A nanobody against the UPF0102 protein ENN72_02145

The only tryptophan in the target sequence lies in a loop between a helix and a strand, and all three form part of the site this nanobody covers. The target is the UPF0102 protein ENN72_02145 from a Bacillota bacterium, possibly just one domain of it. Every structure described here, and every gain, loss or lack of change, is estimated by computation rather than measured.

Target sequence: MSSNREIGAHAENKAAEYLKQKGYHILEQNFRTPLGEIDIIAKNKRDIVFCEVKYRKGVKAPSLEMINKDKQKKIIKAAYAYIKKNEHKWKKPYDFRFDALGLSDREVIHIEGAFYEC

Starting nanobody: QVQLQESGGGLVQAGGSLRLSCAASGTSFSPLIMGWYRQAPGKERELVASIVGSLGTLYADSVKGRFTISRDNAKNTVYLQMNSLKPEDTAVYYCAVGLSDLLKDGEIYPYWGQGTQVTVSS

Predicted starting complex, target first:
Amino acid sequence: MSSNREIGAHAENKAAEYLKQKGYHILEQNFRTPLGEIDIIAKNKRDIVFCEVKYRKGVKAPSLEMINKDKQKKIIKAAYAYIKKNEHKWKKPYDFRFDALGLSDREVIHIEGAFYEC
Amino acid sequence: QVQLQESGGGLVQAGGSLRLSCAASGTSFSPLIMGWYRQAPGKERELVASIVGSLGTLYADSVKGRFTISRDNAKNTVYLQMNSLKPEDTAVYYCAVGLSDLLKDGEIYPYWGQGTQVTVSS
Repeated sequence: MSSNREIGAHAENKAAEYLKQKGYHILEQNFRTPLGEIDIIAKNKRDIVFCEVKYRKGVKAPSLEMINKDKQKKIIKAAYAYIKKNEHKWKKPYDFRFDALGLSDREVIHIEGAFYEC
Repeated sequence: QVQLQESGGGLVQAGGSLRLSCAASGTSFSPLIMGWYRQAPGKERELVASIVGSLGTLYADSVKGRFTISRDNAKNTVYLQMNSLKPEDTAVYYCAVGLSDLLKDGEIYPYWGQGTQVTVSS
């Protein structure tokens, strides 16, 4: 049986492959700061996307309402740290957004723009 | 300590344009994030646009393609160019600022302006 860490890494790899299939280029996985962490950072032509990945064993993908306000704030702070650290490498402006991906053994649910600082 | 001065609001006919400005003073560092929020009567305050660093932007879906956020780091000033204005854009618009030193603890936007009224007549 796989450990919870091995299951989490497997789910994140599945999420990354899903995003690649949708035309995203993966920039980073498991970006961590003292303020928070981001599971996957990806881009397309117009956007940099900060993704939270949730996995649930079985048929149905997990509820994405499980990203509570405290978790959202930590993801947002980590994203801003990423932008500050990396924008010098960019040739043009990017819009950014926060997505959620829910995966099971059979489903992928992708919510674009799942949250932002309000 | 940080003071925000907003300008550029007013009355405009639908389809028109306005440019909002907000200057941040009282800091020796360029703010990490600057943004615009709005609040219409009887509604919750909502994000309009934000800019992180120089190149990272976020827009609410309702304004994407019509509004453009930008900043002048030499003046610590954020701008919101509002084109193709609709009556639904009528609100008080607030400037908000976050500094990099404050992101470790507390709010992302600890500093807010007093607001400027934008009214779009039909």

Residues are numbered sequentially along each chain, not by an antibody scheme. The tryptophan is target Trp90. In the starting model, the binder's CDR2 lies beside it and pairs with the target strand from Tyr94 to Phe96. CDR1 and CDR3 meet the target helix carrying Lys77, Tyr80 and Lys84, while framework residues touch the target's tail, Tyr116 to Cys118. Substitutions are always in the binder. Each mutant is built on and compared with the template, meaning the best design so far.

1. The first mutant is p.Ser54Thr, in CDR2, where the serine's backbone hydrogen-bonds to target Glu87. The substitution is expected to make little difference. Threonine keeps that bond and adds a side-chain hydrogen bond to the same glutamate, perhaps worth little because water competes for such groups. The template keeps serine.

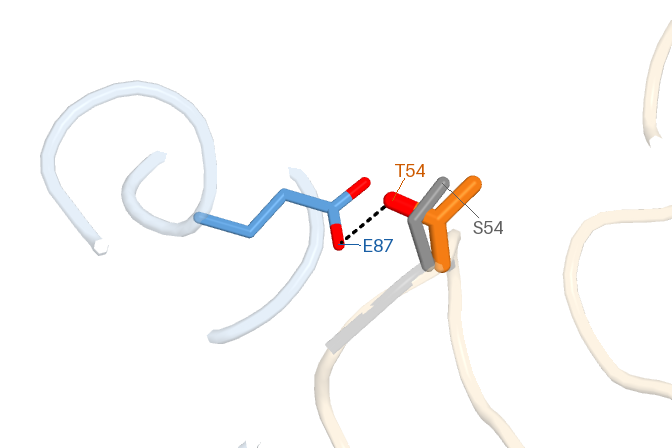
The p.Ser54Thr substitution beside target Glu87, with the old side chain in gray, the new one in orange and the target in blue. Only one of the repeated predictions is pictured each time, with dashes for its possible hydrogen bonds; only those that persist from model to model count as bonds in the text.

2. In p.Leu58Ile, the CDR2 leucine being replaced rests against target Phe96 and Tyr116. This is expected to hurt, and leucine stays. Isoleucine touches target Tyr80 and Phe96 but gives up Tyr116, and binder Val52 loses its contact with Phe96. Both side chains are hydrophobic and equal in size, so branching next to the backbone probably fits this aromatic surface less well.

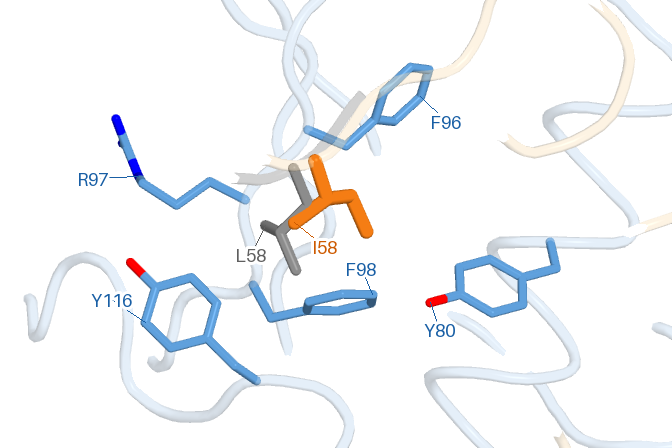
The p.Leu58Ile substitution with target Tyr80, Phe96, Arg97, Phe98 and Tyr116.

3. Next comes p.Thr57Arg in CDR2. The threonine pairs backbone to backbone with target Tyr94 and Phe96, and its side chain hydrogen-bonds to Asp95 and the Tyr94 backbone. The change is expected to help, and this mutant becomes the template. Arginine preserves the pairing, lies against target Pro93 and forms a salt bridge with Asp95. Elsewhere, binder Leu58 reaches target Glu117 and binder Asp61 hydrogen-bonds to target Tyr116. A long, positive side chain plausibly suits a position facing both a proline ring and a carboxylate.

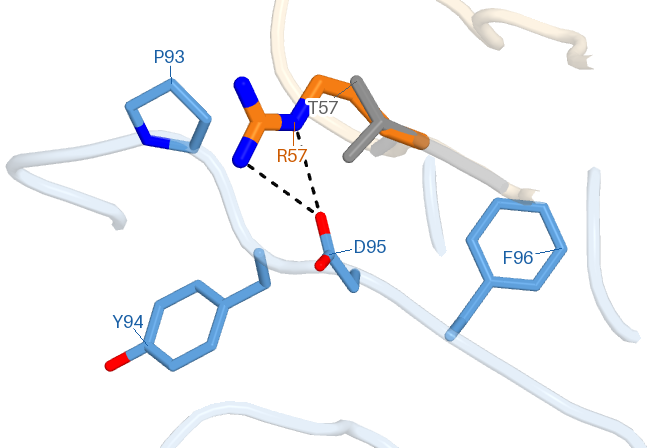
The p.Thr57Arg substitution with target Pro93, Tyr94, Asp95 and Phe96.

4. The mutant p.Asp105Leu changes a CDR3 aspartate that only grazes target Leu35 and Lys77. No real effect is expected, and it is not carried forward. The leucine finds no lasting contact with the target, which suggests that the position lies too far out for a hydrophobic group to be useful.

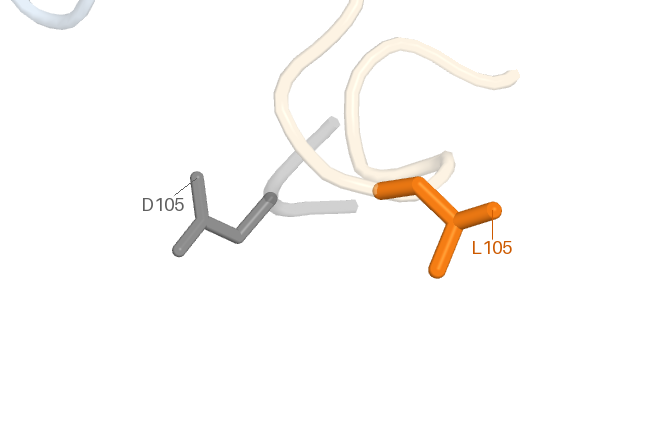
The p.Asp105Leu substitution, with the old binder laid onto the new pose and no target residue near enough to draw.

5. With p.Arg57Tyr, an aromatic ring replaces the arginine that pairs with the target strand, touches Pro93 and bridges to Asp95. It is expected to hurt, so arginine remains. Tyrosine retains the backbone pairing and the Pro93 contact, but the salt bridge is gone and binder Tyr59 no longer rests on target Asp95. Covering the proline is apparently no substitute for the charge.

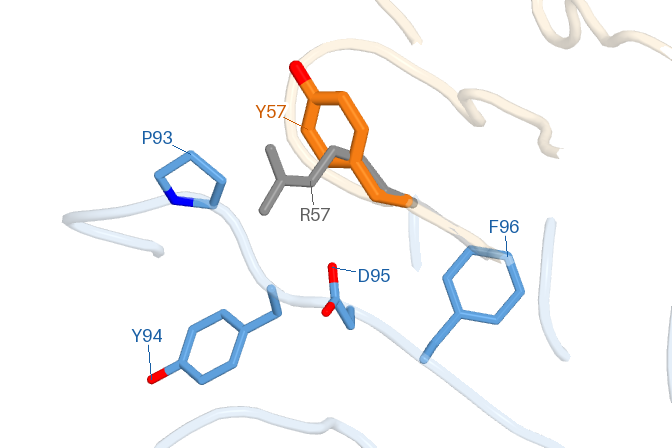
The p.Arg57Tyr substitution with target Pro93, Tyr94, Asp95 and Phe96.

6. In CDR3, p.Gly106Asp replaces a glycine whose backbone hydrogen-bonds to target Lys77. The expected effect is neutral, leaving the template unchanged. The aspartate only brushes target Lys73 and Lys77, without forming a salt bridge. Binder Asp105 takes over the backbone bond to Lys77, and binder Leu102 settles on target Leu35. The loop seems able to exchange one contact for another.

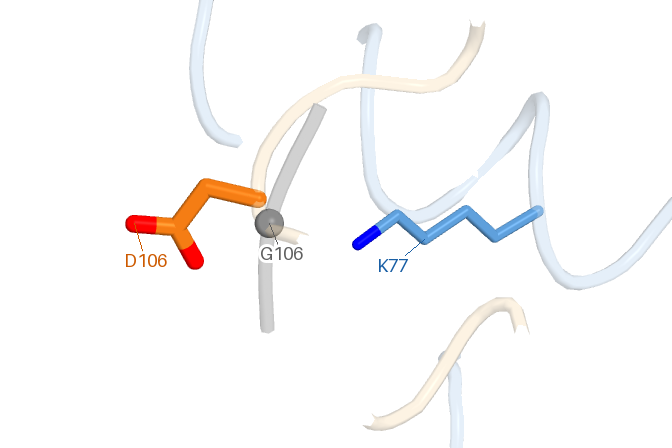
The p.Gly106Asp substitution beside target Lys77.

7. The double mutant p.Leu32Tyr/p.Leu102Ile alters CDR1 and CDR3. Binder Leu32 lies against target Lys84, while binder Leu102 makes only glancing contact with target Leu35, Lys77 and Tyr80. Together the substitutions are expected neither to help nor to hurt, and neither is kept. The tyrosine still touches Lys84 and hydrogen-bonds to the backbone of Tyr80 and Lys84, and the isoleucine packs against Tyr80. Binder Leu55, however, loses its backbone bond to target Glu87, which may offset those additions.

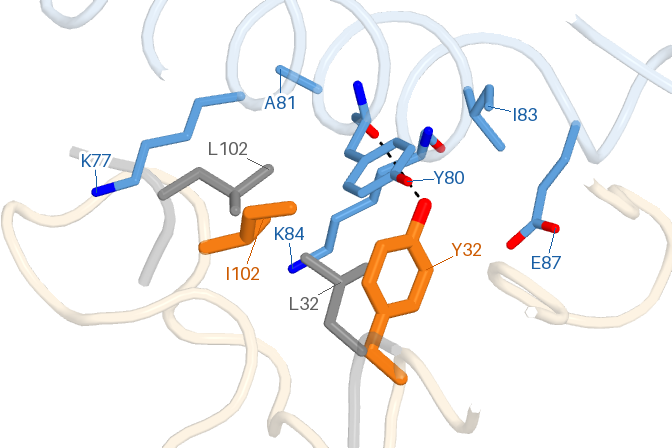
The p.Leu32Tyr/p.Leu102Ile substitutions with target Lys77, Tyr80, Ala81, Ile83, Lys84 and Glu87.

8. The same two leucines, one on target Lys84 and the other skimming Leu35, Lys77 and Tyr80, change in p.Leu32Gln/p.Leu102Glu. This pair is expected to hurt and is set aside. Glutamine still rests on Lys84, but glutamate makes no stable contact despite the nearby lysine, and binder Ile108 comes away from target Lys77. Less hydrophobic cover for the helix is a possible cause, though the two substitutions cannot be separated.

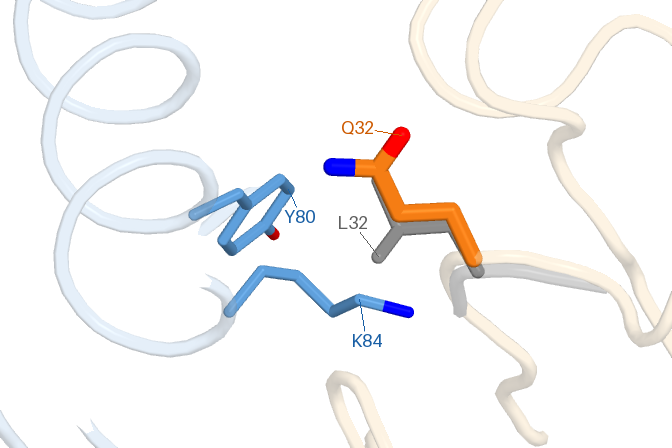
The p.Leu32Gln substitution with target Tyr80 and Lys84.

9. The mutant p.Gly56Asp/p.Leu103Trp changes two lightly engaged residues. The CDR2 glycine sits just within reach of target Ile83, Glu87, Trp90, Tyr94 and Phe96, and the CDR3 leucine now only grazes target Leu35. The combination is expected to hurt badly, and the template stands. No reliable binding pose emerges, so there are no new contacts to interpret. Either the added charge or the bulky ring could be responsible on this evidence.

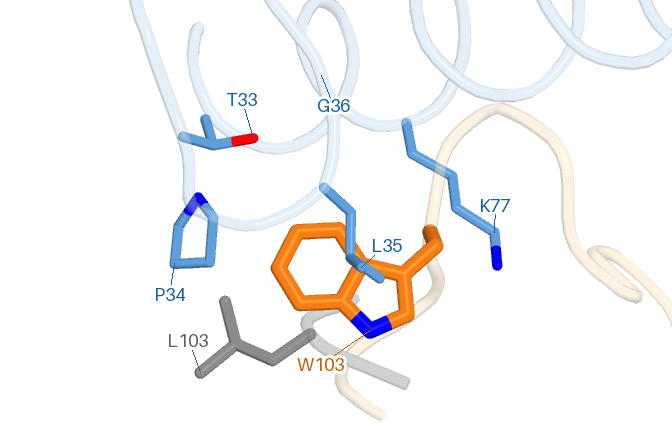
The p.Leu103Trp substitution, laid onto the template's pose, with target Thr33, Pro34, Leu35, Gly36 and Lys77.

10. Here p.Gly56Asp appears alone, replacing the glycine that faces target Ile83, Glu87, Trp90, Tyr94 and Phe96. It too is expected to hurt severely and is discarded. Again the model finds no dependable pose. A carboxylate here would probably be buried among hydrophobic side chains and close to the like charge of Glu87. This substitution is enough to account for the previous result, so the effect of tryptophan at binder position 103 remains unknown.

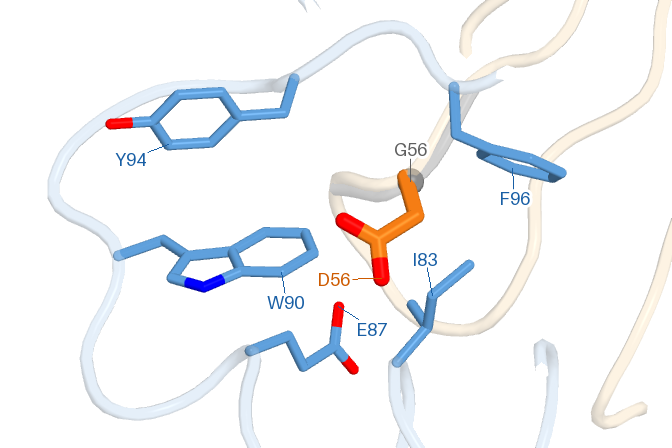
The p.Gly56Asp substitution, laid onto the template's pose, with target Ile83, Glu87, Trp90, Tyr94 and Phe96.

11. The mutant p.Arg57His returns to the arginine that lies along the target strand, contacting Pro93 and forming the salt bridge with Asp95. Histidine is expected to hurt, and arginine is retained. The backbone pairing and Pro93 contact survive, but the bridge does not, and binder Leu55 loses its bond to target Glu87. Histidine is shorter and mostly uncharged at neutral pH, so this result, like that for tyrosine, points to the value of the charge.

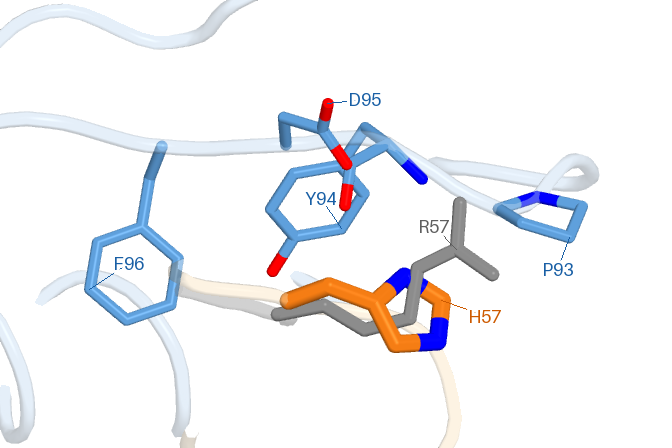
The p.Arg57His substitution with target Pro93, Tyr94, Asp95 and Phe96.

12. In p.Leu58Phe/p.Leu103Ala, the CDR2 leucine touches target Phe96, Tyr116 and Glu117, and the CDR3 leucine has only slight contact with target Leu35. The pair is expected to help, and both substitutions enter the template. Phenylalanine lies among target Phe50, Tyr80, Ile83, Phe96 and Phe98, although binder Val52 loses touch with Phe96. The alanine's backbone hydrogen-bonds to target Lys77, and binder Lys104 moves onto target Leu35. Fuller packing of the aromatic surface and a resettled CDR3 are both plausible reasons, and neither substitution can be credited alone.

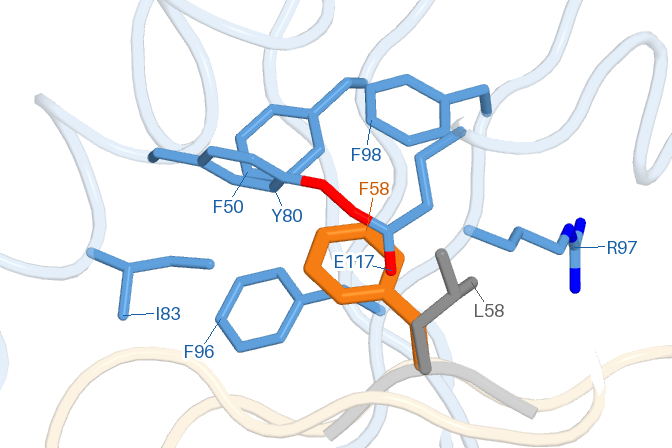
The p.Leu58Phe substitution with target Phe50, Tyr80, Ile83, Phe96, Arg97, Phe98 and Glu117.

13. Both substitutions in p.Lys104Leu/p.Ile108Arg fall in CDR3. The lysine touches target Leu35 and bonds to Lys77 through its backbone, and the isoleucine sits on target Ile76 and Tyr80. The pair is expected to leave things much as they are, and is not adopted. Leucine rests on Lys77, arginine holds no steady contact, and binder Ala103 and Gly106 lose their backbone bonds to Lys77. The contacts do not explain why these losses cost so little.

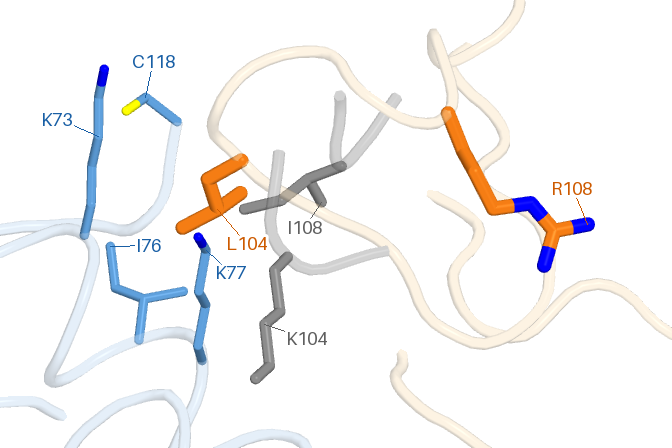
The p.Lys104Leu/p.Ile108Arg substitutions, with the old binder laid onto the new pose, near target Lys73, Ile76, Lys77 and Cys118.

14. The mutant p.Gly56Ala adds a methyl group to the CDR2 glycine, which lies loosely against target Ile83, Trp90, Tyr94 and Phe96. It is expected to help and becomes the template. Alanine packs against Ile83, Trp90 and Phe96. Binder Val52 regains Phe96, binder Phe58 trades target Phe50 and Tyr80 for Tyr116, and binder Leu55 leaves target Lys92. The methyl probably fills a small hydrophobic hollow, which would also explain why aspartate fares so poorly here.

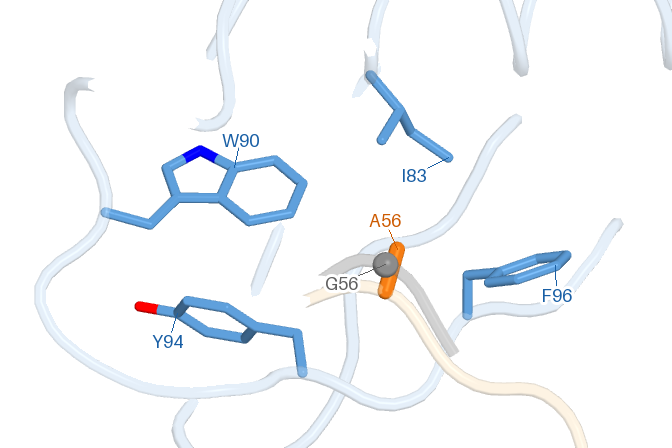
The p.Gly56Ala substitution with target Ile83, Trp90, Tyr94 and Phe96.

15. Next door, p.Leu55Gly removes a side chain that packs against target Trp90 and Pro93, from a residue whose backbone bonds to Glu87 and Tyr94. This is expected to hurt greatly, so leucine stays. The mutant yields no trustworthy pose. Glycine could in principle make the same backbone bonds, so the likely causes are lost hydrophobic packing and a more flexible CDR2 turn.

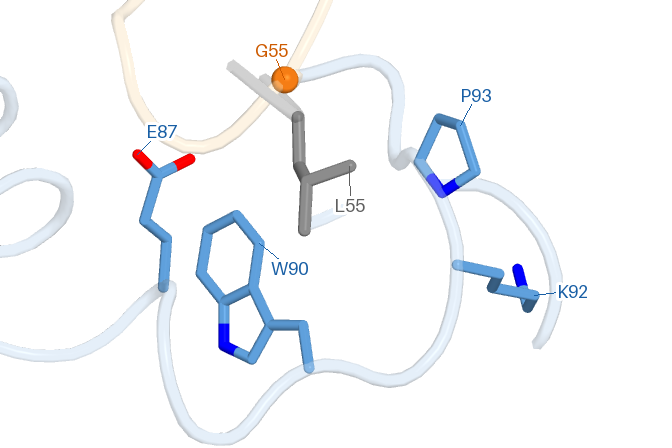
The p.Leu55Gly substitution, laid onto the template's pose, with target Glu87, Trp90, Lys92 and Pro93.

16. In CDR1, p.Leu32Phe replaces the leucine resting on target Lys84. No appreciable change is expected, and the template keeps leucine. The ring touches both Tyr80 and Lys84 of the target, and binder Leu102 also gains contact with Tyr80. As in the tyrosine-containing mutant, extra contact here brings no clear benefit, perhaps because this side of the helix is fairly exposed.

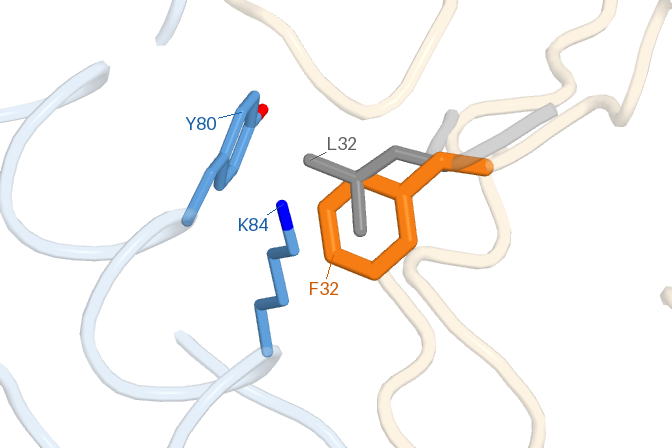
The p.Leu32Phe substitution with target Tyr80 and Lys84.

The best design overall is mutant 14, which carries p.Gly56Ala/p.Thr57Arg/p.Leu58Phe/p.Leu103Ala. Its modelled interface is confident, and it is predicted to be far better than the starting nanobody.

Final nanobody: QVQLQESGGGLVQAGGSLRLSCAASGTSFSPLIMGWYRQAPGKERELVASIVGSLARFYADSVKGRFTISRDNAKNTVYLQMNSLKPEDTAVYYCAVGLSDLAKDGEIYPYWGQGTQVTVSS

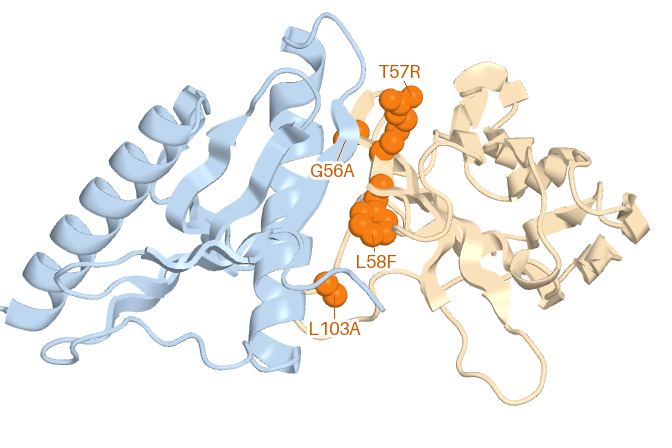
The whole final complex, with the target in pale blue, the binder in pale orange and the side chains that differ from the start as orange spheres.

The predictions favor a binder that pairs its CDR2 backbone with target Tyr94 and Phe96 and fits the surrounding surface closely, with positions 55 to 58 carrying the interface. They favor leucine at 55 against target Trp90 and Pro93, a small nonpolar alanine at 56 between Ile83, Trp90 and Phe96, and a long, positive arginine at 57 to reach Asp95. At 58 they favor phenylalanine on the aromatic surface around Phe96, though the evidence comes only in combination with alanine at 103.

CDR1 and CDR3 appear more tolerant, and added bulk at 32 or a new charge at 106 brings no predicted gain. The changes most strongly disfavored are aspartate at 56 and glycine at 55. The predictions also advise against tyrosine or histidine at 57, isoleucine at 58, and making positions 32 and 102 polar together.